The target is a bacterial protein with a fluoroacetyl-CoA-specific thioesterase-like domain, and the chain shown may be that domain alone. The site spans a helix bearing Ala, Thr and Tyr side chains, a proline-containing loop and nearby strands with both nonpolar and charged residues.

Target sequence: MTEAMVTTHVGGRRGGVLGTPSMIALMEEAAEAATRPYLPSDHTTVGFGVAVRHLAPTFIGMPITVTAELLEADDRKLLFKVEARNERRKIGEGTLRRTIIRLGSLDEREA

Starting design, an 81-residue minibinder: RRVSFRPLWVDGRLLAMPMTIPADDGRYIVTATPLSYDPATDTYRLRVLVEYVDRDGNVRPDREQVVDIRRGTPEVTVTVR

Structure prediction before any mutation:
């Protein structure tokens, strides 16, 4: 397999639908997971850009699959293509931007 | 056909994360794996594997290629079928 795929089931306290912020969080989790096997243990990624659309609803109990594929690497900056699908259709798509950082040293963004 | 990619350099090391290059009716997945490093010339010898993935998700490996690049090279181009 040449891309990361994360499958989860939609959970809800009130029997609703997957919200857009939750879909984006799953997409970010998929992109982070895609990098894990290739990063040294003292490196991780952090998000700095989101350009996604939420195309269709997903109700409680339906599984979703989120995929993330690396499209570009420019120094430490990564551009991912992300897609979310339920069993019937694509429910979201777009791109995420993440940057590689070393744990314990945040000199690019240290406050 | 030529496929170009930017190797992922982190702290001077090449990470072999697969990269997706869009194509007409599918995509190429490019993986560059370091085979050796020559410190005298600051050069990595890479094995570059290109796989074609069609719209249905079927994977067709292309040929492996070996290229030599200096550490930090920003872009690599290989020829595919």
């Amino acid at each position: 397999m040449t891309e990361a795929m994360v499958t989860t089931h939609v959970g809800g306290r009130r029997g609703g639908v997957l919200g857009t912020p939750s879909m984006i969080a799953l997409m970010e989790e998929a992109a982070e997971a895609a990098t894990r096997p290739y990063l040294p243990s003292d490196h991780t990624t952090v998000g700095f850009g989101v350009a996604v659309r939420h195309l269709a609803p997903t109700f409680i109990g339906m599984p979703i699959t989120v995929t993330a594929e690396l499209l570009e690497a420019d120094d430490r900056k990564l551009l991912f293509k992300v897609e979310a699908r339920n069993e019937r259709r694509k429910i979201g798509e777009g791109t995420l931007r993440r940057t590689i950082i070393r744990l314990g040293s945040l000199d690019e963004r240290e406050a | 056909r030529r496929v170009s990619f930017r190797p992922l350099w982190v702290d001077g090391r090449l990470l072999a994360m697969p990269m997706t290059i869009p194509a007409d009716d599918g995509r190429y997945i490019v993986t560059a794996t370091p085979l050796s490093y020559d410190p005298a010339t600051d050069t990595y010898r890479l094995r570059v594997l290109v796989e074609y993935v069609d719209r249905d998700g079927n994977v067709r490996p292309d040929r492996e290629q070996v290229v030599d690049i200096r550490r930090g090279t920003p872009e690599v181009t290989v020829t595919v079928r």

Every structure and binding outcome here is computed rather than measured. Each trial alters the parent, meaning the best design so far, and its changes carry forward only if the variant becomes the new parent.

How is binding affected by arginine in place of the binder's Leu15?

Result: Very negatively, the prediction says. In the parent, this loop leucine rests against the target's Pro40, while the variant has no reliably modelled position on the target. Trading a nonpolar contact for a charge may be costly in this parent, which stays.

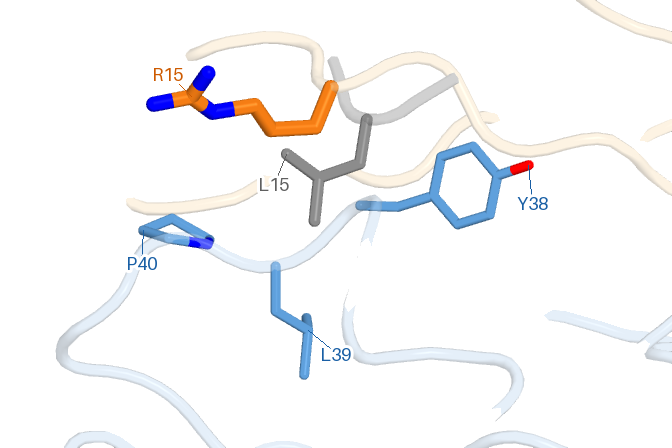
Arginine in place of Leu15, overlaid on the parent's pose near the target's Tyr38, Leu39 and Pro40, with the old side chain gray, the new one orange and target residues blue. Here and below, any dashes link polar atoms that lie close in one sampled model; the description keeps to bonds found in a majority of the models.

What do glutamate in place of Asp11 and phenylalanine in place of Tyr52 do to the strength of the complex?

Result: They are predicted to strengthen it, giving a new parent. The binder's loop residue Asp11 hydrogen-bonds to the target's His43 and forms a salt bridge with its Arg76. Glutamate, one carbon longer, pairs with both Arg76 and Arg102. Binder position 52, on a strand, has no steady target contact either way, and the binder's Arg27 loses a salt bridge to the target's Glu3. The acid's longer reach plausibly helps, though neither change is tested alone.

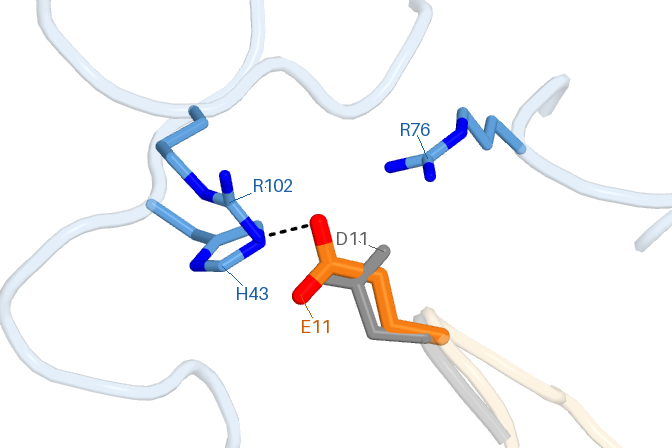
Glutamate in place of Asp11, with the target's His43, Arg76 and Arg102.

If we put aspartate in place of Glu64 and isoleucine in place of Val67, does the binder hold onto the target any differently?

Result: Yes, it is predicted to hold on better, and both changes carry forward. These binder strand positions make no lasting contact with the target before or after, so the contacts do not explain the gain.

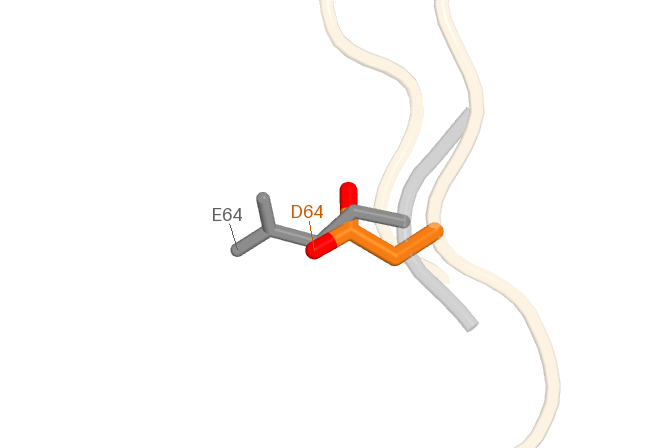
Aspartate in place of Glu64, with no target residue near enough to draw.

What verdict would you give threonine in place of Trp9, with phenylalanine in place of Pro22?

Result: Strongly unfavourable; predicted binding drops, and the parent stays. The binder's loop residue Trp9 only grazes the target's Asp75, and threonine loses even that. On a binder strand, Phe22 packs against the target's Leu71, which proline merely brushes. However, the binder's Leu8 and Met19 lose contact with the target's Ile100 and Glu72, respectively. One fuller contact may come at the expense of others.

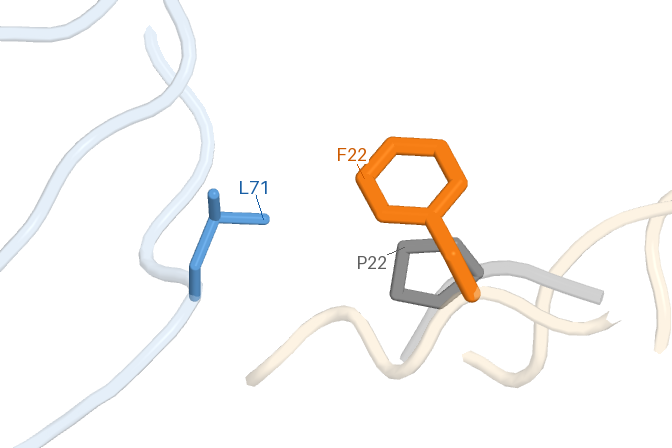
Phenylalanine in place of Pro22, with the target's Leu71.

How is binding affected by valine in place of Leu8 and serine in place of Pro18?

Result: Very negatively in the model, so neither is kept. In the parent's loops, Leu8 nestles against the target's Ala73, Leu78 and Ile100, and Pro18 against its Tyr38. The variant cannot be placed with confidence. Valine is shorter and serine is polar and more flexible, so either could undermine this nonpolar fit.

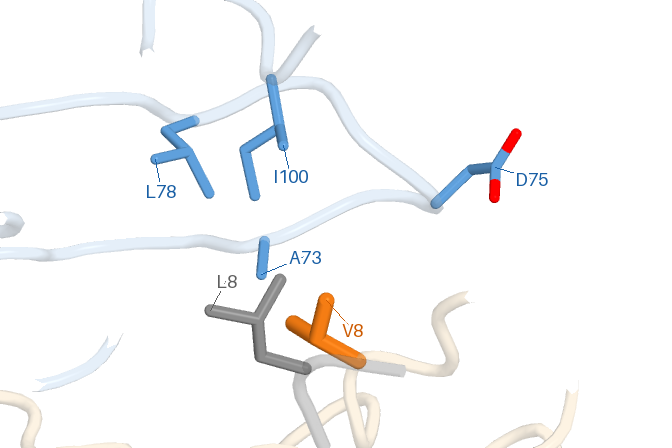
Valine in place of Leu8, overlaid on the parent's pose near the target's Ala73, Leu78 and Ile100.

What do lysine in place of Glu11 and tryptophan in place of Pro22 do to the strength of the complex?

Result: They are predicted to weaken it greatly, and the parent stands. No dependable pose emerges. Lysine puts a positive charge where the binder's Glu11 engages the target's His43, Arg76 and Arg102, so repulsion is plausible. The bulky tryptophan near the target's Leu71 could also contribute.

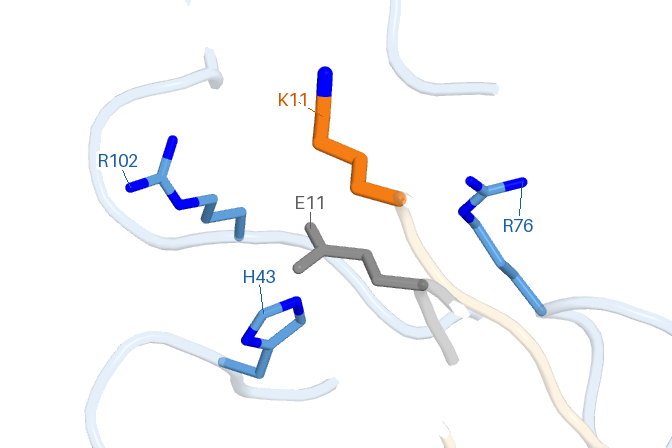
Lysine in place of Glu11, with the target's His43, Arg76 and Arg102.

If we put valine in place of Thr20, does the binder hold onto the target any differently?

Result: Yes, it is predicted to lose some hold, and threonine stays. Both residues on this binder strand pack against the target's Glu69 and Leu71 and form a backbone hydrogen bond with its Leu70. Valine has a similar shape but lacks the hydroxyl that bonds to Glu69, which probably matters. The binder's Glu11 also loses its salt bridge to the target's Arg76, while its Val59 newly touches the target's Met1.

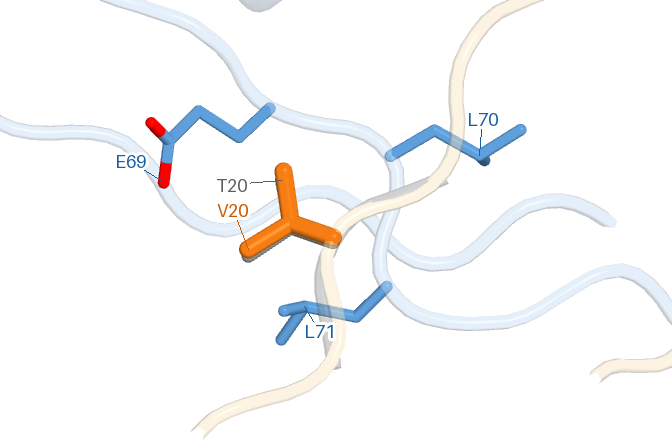
Valine in place of Thr20, with the target's Glu69, Leu70 and Leu71.

What verdict would you give asparagine in place of Arg27?

Result: Strongly unfavourable; computed binding falls, and the parent remains. From a binder strand, Arg27 lies against the target's Glu69 and forms a salt bridge with it. Short, neutral asparagine does neither. The binder's Thr20 also loses Glu69, and its Met19 loses the target's Glu72, while its Met17 and Pro18 pick up the target's Thr2. Arginine seems to anchor this part of the interface.

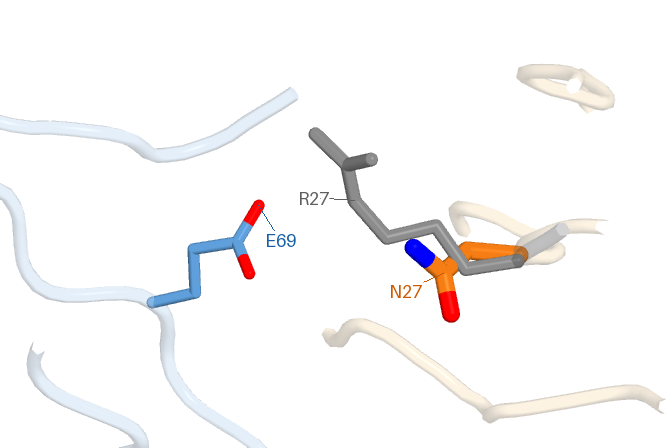
Asparagine in place of Arg27, with the target's Glu69.

How is binding affected by tyrosine in place of Arg6 and leucine in place of Glu11?

Result: Very negatively, by prediction, so both are dropped. The binder's loop residue Arg6 pairs with the target's Asp74 and hydrogen-bonds to its Ala73 backbone, while Glu11 pairs with the target's arginines. The variant removes both charges and has no trustworthy pose, leaving each change's share unknown.

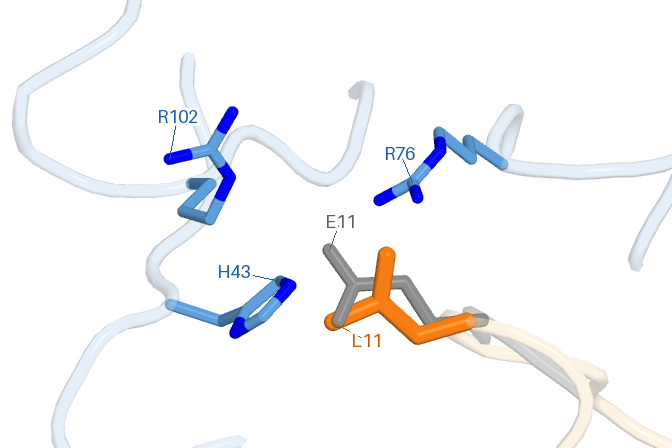
Leucine in place of Glu11, overlaid on the parent's pose near the target's His43, Arg76 and Arg102.

What does aspartate in place of Val10 do to the strength of the complex?

Result: It is predicted to weaken it sharply, and valine stays. This binder loop residue only skims the target's His43, Arg76 and Ile100, yet the variant finds no convincing placement. Those light contacts explain little, though a second acid beside the binder's Glu11 might disturb the loop.

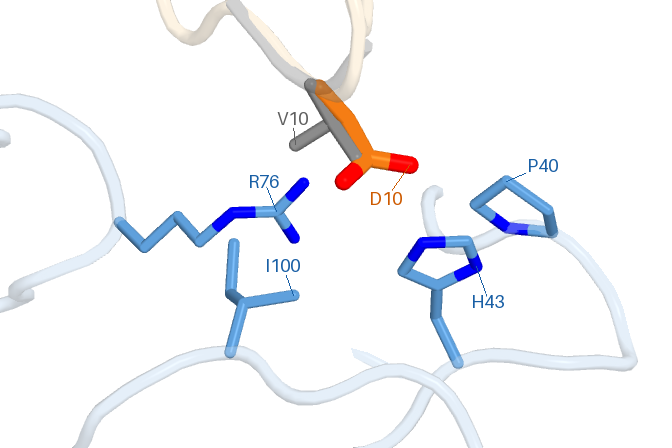
Aspartate in place of Val10, overlaid on the parent's pose near the target's Pro40, His43, Arg76 and Ile100.

If we put asparagine in place of Trp9 and histidine in place of Arg27, does the binder hold onto the target any differently?

Result: Yes, it is expected to lose much of its hold, so the parent stays. The variant's pose is uncertain. Histidine is shorter than arginine and mostly neutral, making it a poor partner for the target's Glu69. The binder's Trp9 hardly meets the target, but its replacement could still affect the loop's shape.

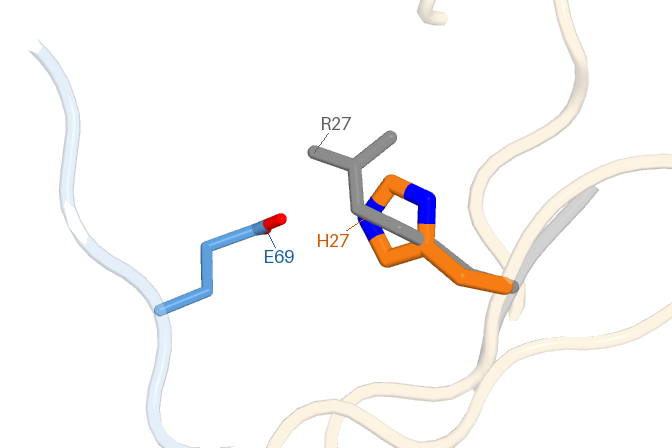
Histidine in place of Arg27, overlaid on the parent's pose near the target's Glu69.

What verdict would you give arginine in place of Leu15 in the current parent?

Result: Favourable; predicted binding goes up, and this becomes the parent. Leucine packs against the target's Leu39 and Pro40, whereas arginine lies along Tyr38 and Pro40 and hydrogen-bonds to the Tyr38 backbone. The binder's Val10 gains packing on the target's Pro40, and its Glu11 on His43. Meanwhile, the binder's Leu8 leaves the target's Leu78 and Ile100, and Glu11 loses its Arg76 salt bridge. The same change fared far worse in the first trial, so its value appears to depend on the rest of the binder.

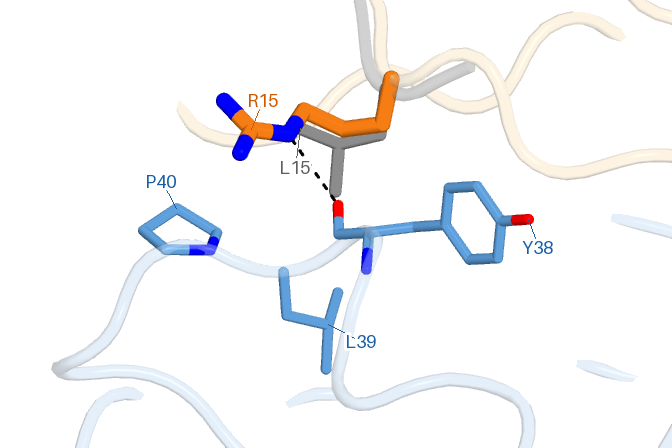
Arginine in place of Leu15, with the target's Tyr38, Leu39 and Pro40.

How is binding affected by valine in place of Arg6 and isoleucine in place of Met17?

Result: Negatively in the prediction, and neither is kept. Valine gives up the salt bridge to the target's Asp74 and the hydrogen bond to its Ala73, which it now scarcely reaches. In a binder loop, Met17 fits against the target's Ala34, Thr35, Tyr38 and Leu70, and isoleucine keeps all but Ala34. This trial alone cannot say which loss matters.

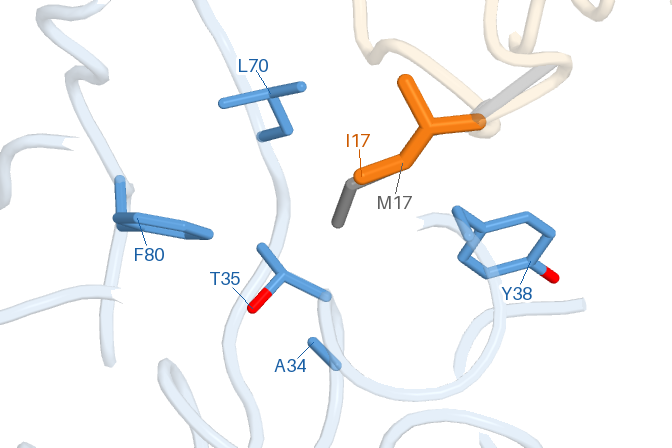
Isoleucine in place of Met17, with the target's Ala34, Thr35, Tyr38 and Leu70.

What do valine in place of Arg6 and phenylalanine in place of Ala16 do to the strength of the complex?

Result: They weaken the modelled complex greatly, and the parent stands. Valine packs on the target's Ala73 but lacks arginine's polar bonds, and the binder's Leu8 loses Ala73. The binder's Glu11 gains a salt bridge to the target's Arg102. At binder loop position 16, phenylalanine touches the target's Tyr38 as faintly as alanine does, so its bulk adds no evident contact.

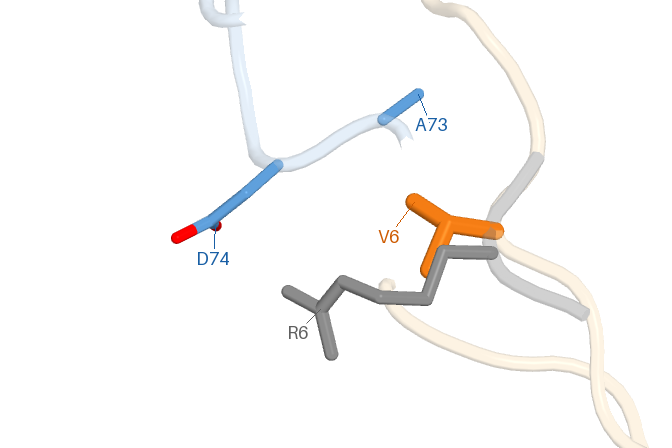
Valine in place of Arg6, with the target's Ala73 and Asp74.

If we put isoleucine in place of Glu11, does the binder hold onto the target any differently?

Result: Yes, it is predicted to hold far less well, and glutamate stays. In this parent, Glu11 simply packs against the target's His43, yet the variant has no reliable pose. An acid may suit the nearby target arginines even without a steady salt bridge.

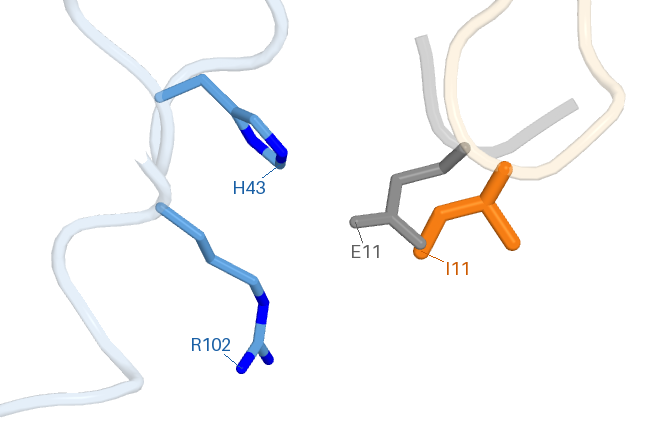
Isoleucine in place of Glu11, overlaid on the parent's pose near the target's His43 and Arg102.

What verdict would you give isoleucine in place of Met17 on its own?

Result: Neutral; predicted binding is about flat, and methionine stays. Isoleucine again misses the target's Ala34 but keeps Thr35, Tyr38 and Leu70. The binder's Leu8 regains the target's Ile100, while its Glu11 slips off His43. This patch seems to accept either nonpolar side chain, which points to losing Arg6 as the cost when the two changes were paired.

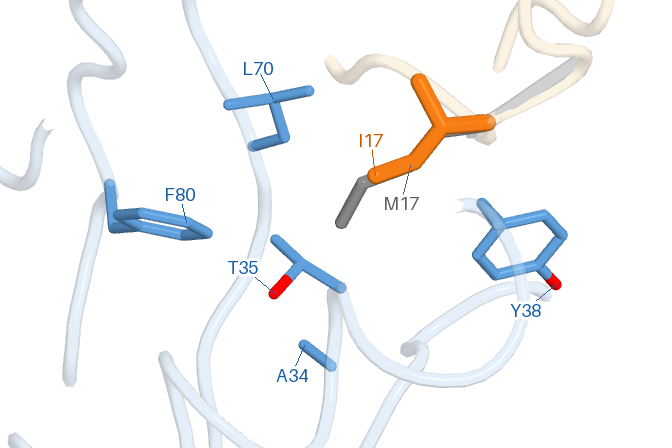
Isoleucine in place of Met17, with the target's Ala34, Thr35, Tyr38 and Leu70.

How is binding affected by phenylalanine in place of Arg15?

Result: Very negatively, as computed, so arginine stays. Phenylalanine packs on the target's Leu39 and Pro40, much as leucine did, but cannot hydrogen-bond to the Tyr38 backbone. The binder's Leu8 and Val10 shift toward the target's Ile100, and its Val10 and Glu11 leave His43. The hydrogen bond may help seat this loop.

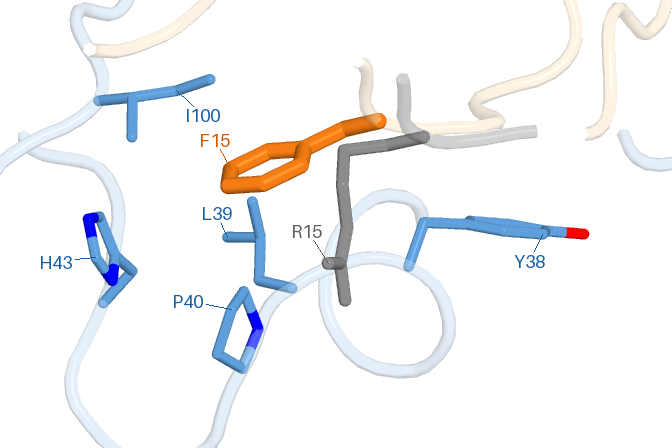
Phenylalanine in place of Arg15, with the target's Tyr38, Leu39, Pro40, His43 and Ile100.

What do serine in place of Arg15 and threonine in place of Ile67 do to the strength of the complex?

Result: Nothing notable is predicted, and the parent remains. Serine loses the packing on the target's Tyr38 and Pro40 but keeps the hydrogen bond to the Tyr38 backbone. Binder position 67 still has no steady target contact. This suggests that the bond matters more than size or charge at position 15, although serine is not tested alone.

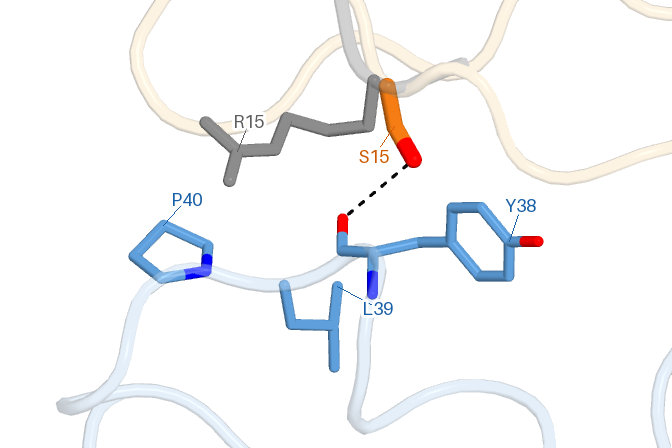
Serine in place of Arg15, with the target's Tyr38, Leu39 and Pro40.

If we put alanine in place of Arg6 and lysine in place of Met19, does the binder hold onto the target any differently?

Result: Yes, it is predicted to lose some hold, and both changes are dropped. Alanine forfeits the bonds to the target's Ala73 and Asp74. On a binder strand, Lys19 keeps methionine's contact with the target's Leu70 but loses Glu72, despite its opposite charge. The binder's Leu8 also loses Ala73, while its Glu11 gains a salt bridge to the target's Arg102. Either change could be responsible.

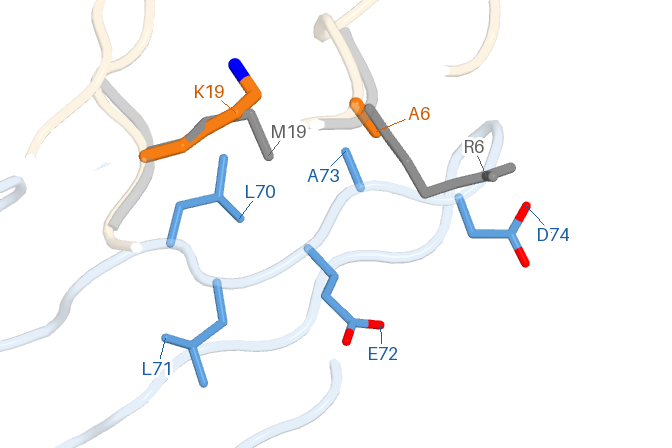
Lysine in place of Met19 and alanine in place of Arg6, with the target's Leu70, Glu72, Ala73 and Asp74.

The best design overall carries Glu11, Arg15, Phe52, Asp64 and Ile67. Its predicted binding is far better than the starting design's, and its interface is modelled with confidence.

Final design: RRVSFRPLWVEGRLRAMPMTIPADDGRYIVTATPLSYDPATDTYRLRVLVEFVDRDGNVRPDRDQVIDIRRGTPEVTVTVR

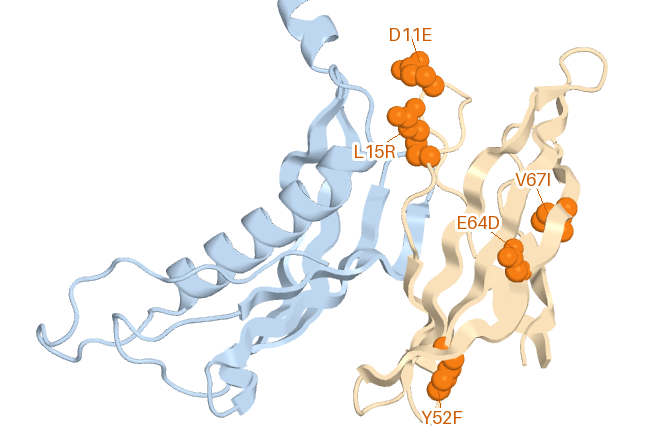
The whole final complex, with the target pale blue, the binder pale orange and side chains that differ from the start as orange spheres.

For this target, the predictions favor a nonpolar centre flanked by well-placed polar groups. The binder's Met17, or an isoleucine there, covers the target's Thr35, Tyr38 and Leu70, supported by its Pro18 and Met19. Binder Thr20 pairs its backbone with the target's Leu70 and offers a hydroxyl near Glu69. Long, positive side chains at binder positions 27 and 6 meet the target's Glu69 and Asp74. Binder position 11 favors an acid near the target's His43 and arginines, with nonpolar Leu8 and Val10 alongside. In the final setting, binder position 15 favors a side chain that can hydrogen-bond to the target's Tyr38 backbone.

The predictions argue against removing the positive charge at binder position 6 or 27, making position 11 nonpolar or positive, or placing aspartate at 10, phenylalanine at 15 or valine at 20. Aromatics at 16 or 22 and replacements for Leu8 or Trp9 also deserve caution, though each was tried only alongside another change.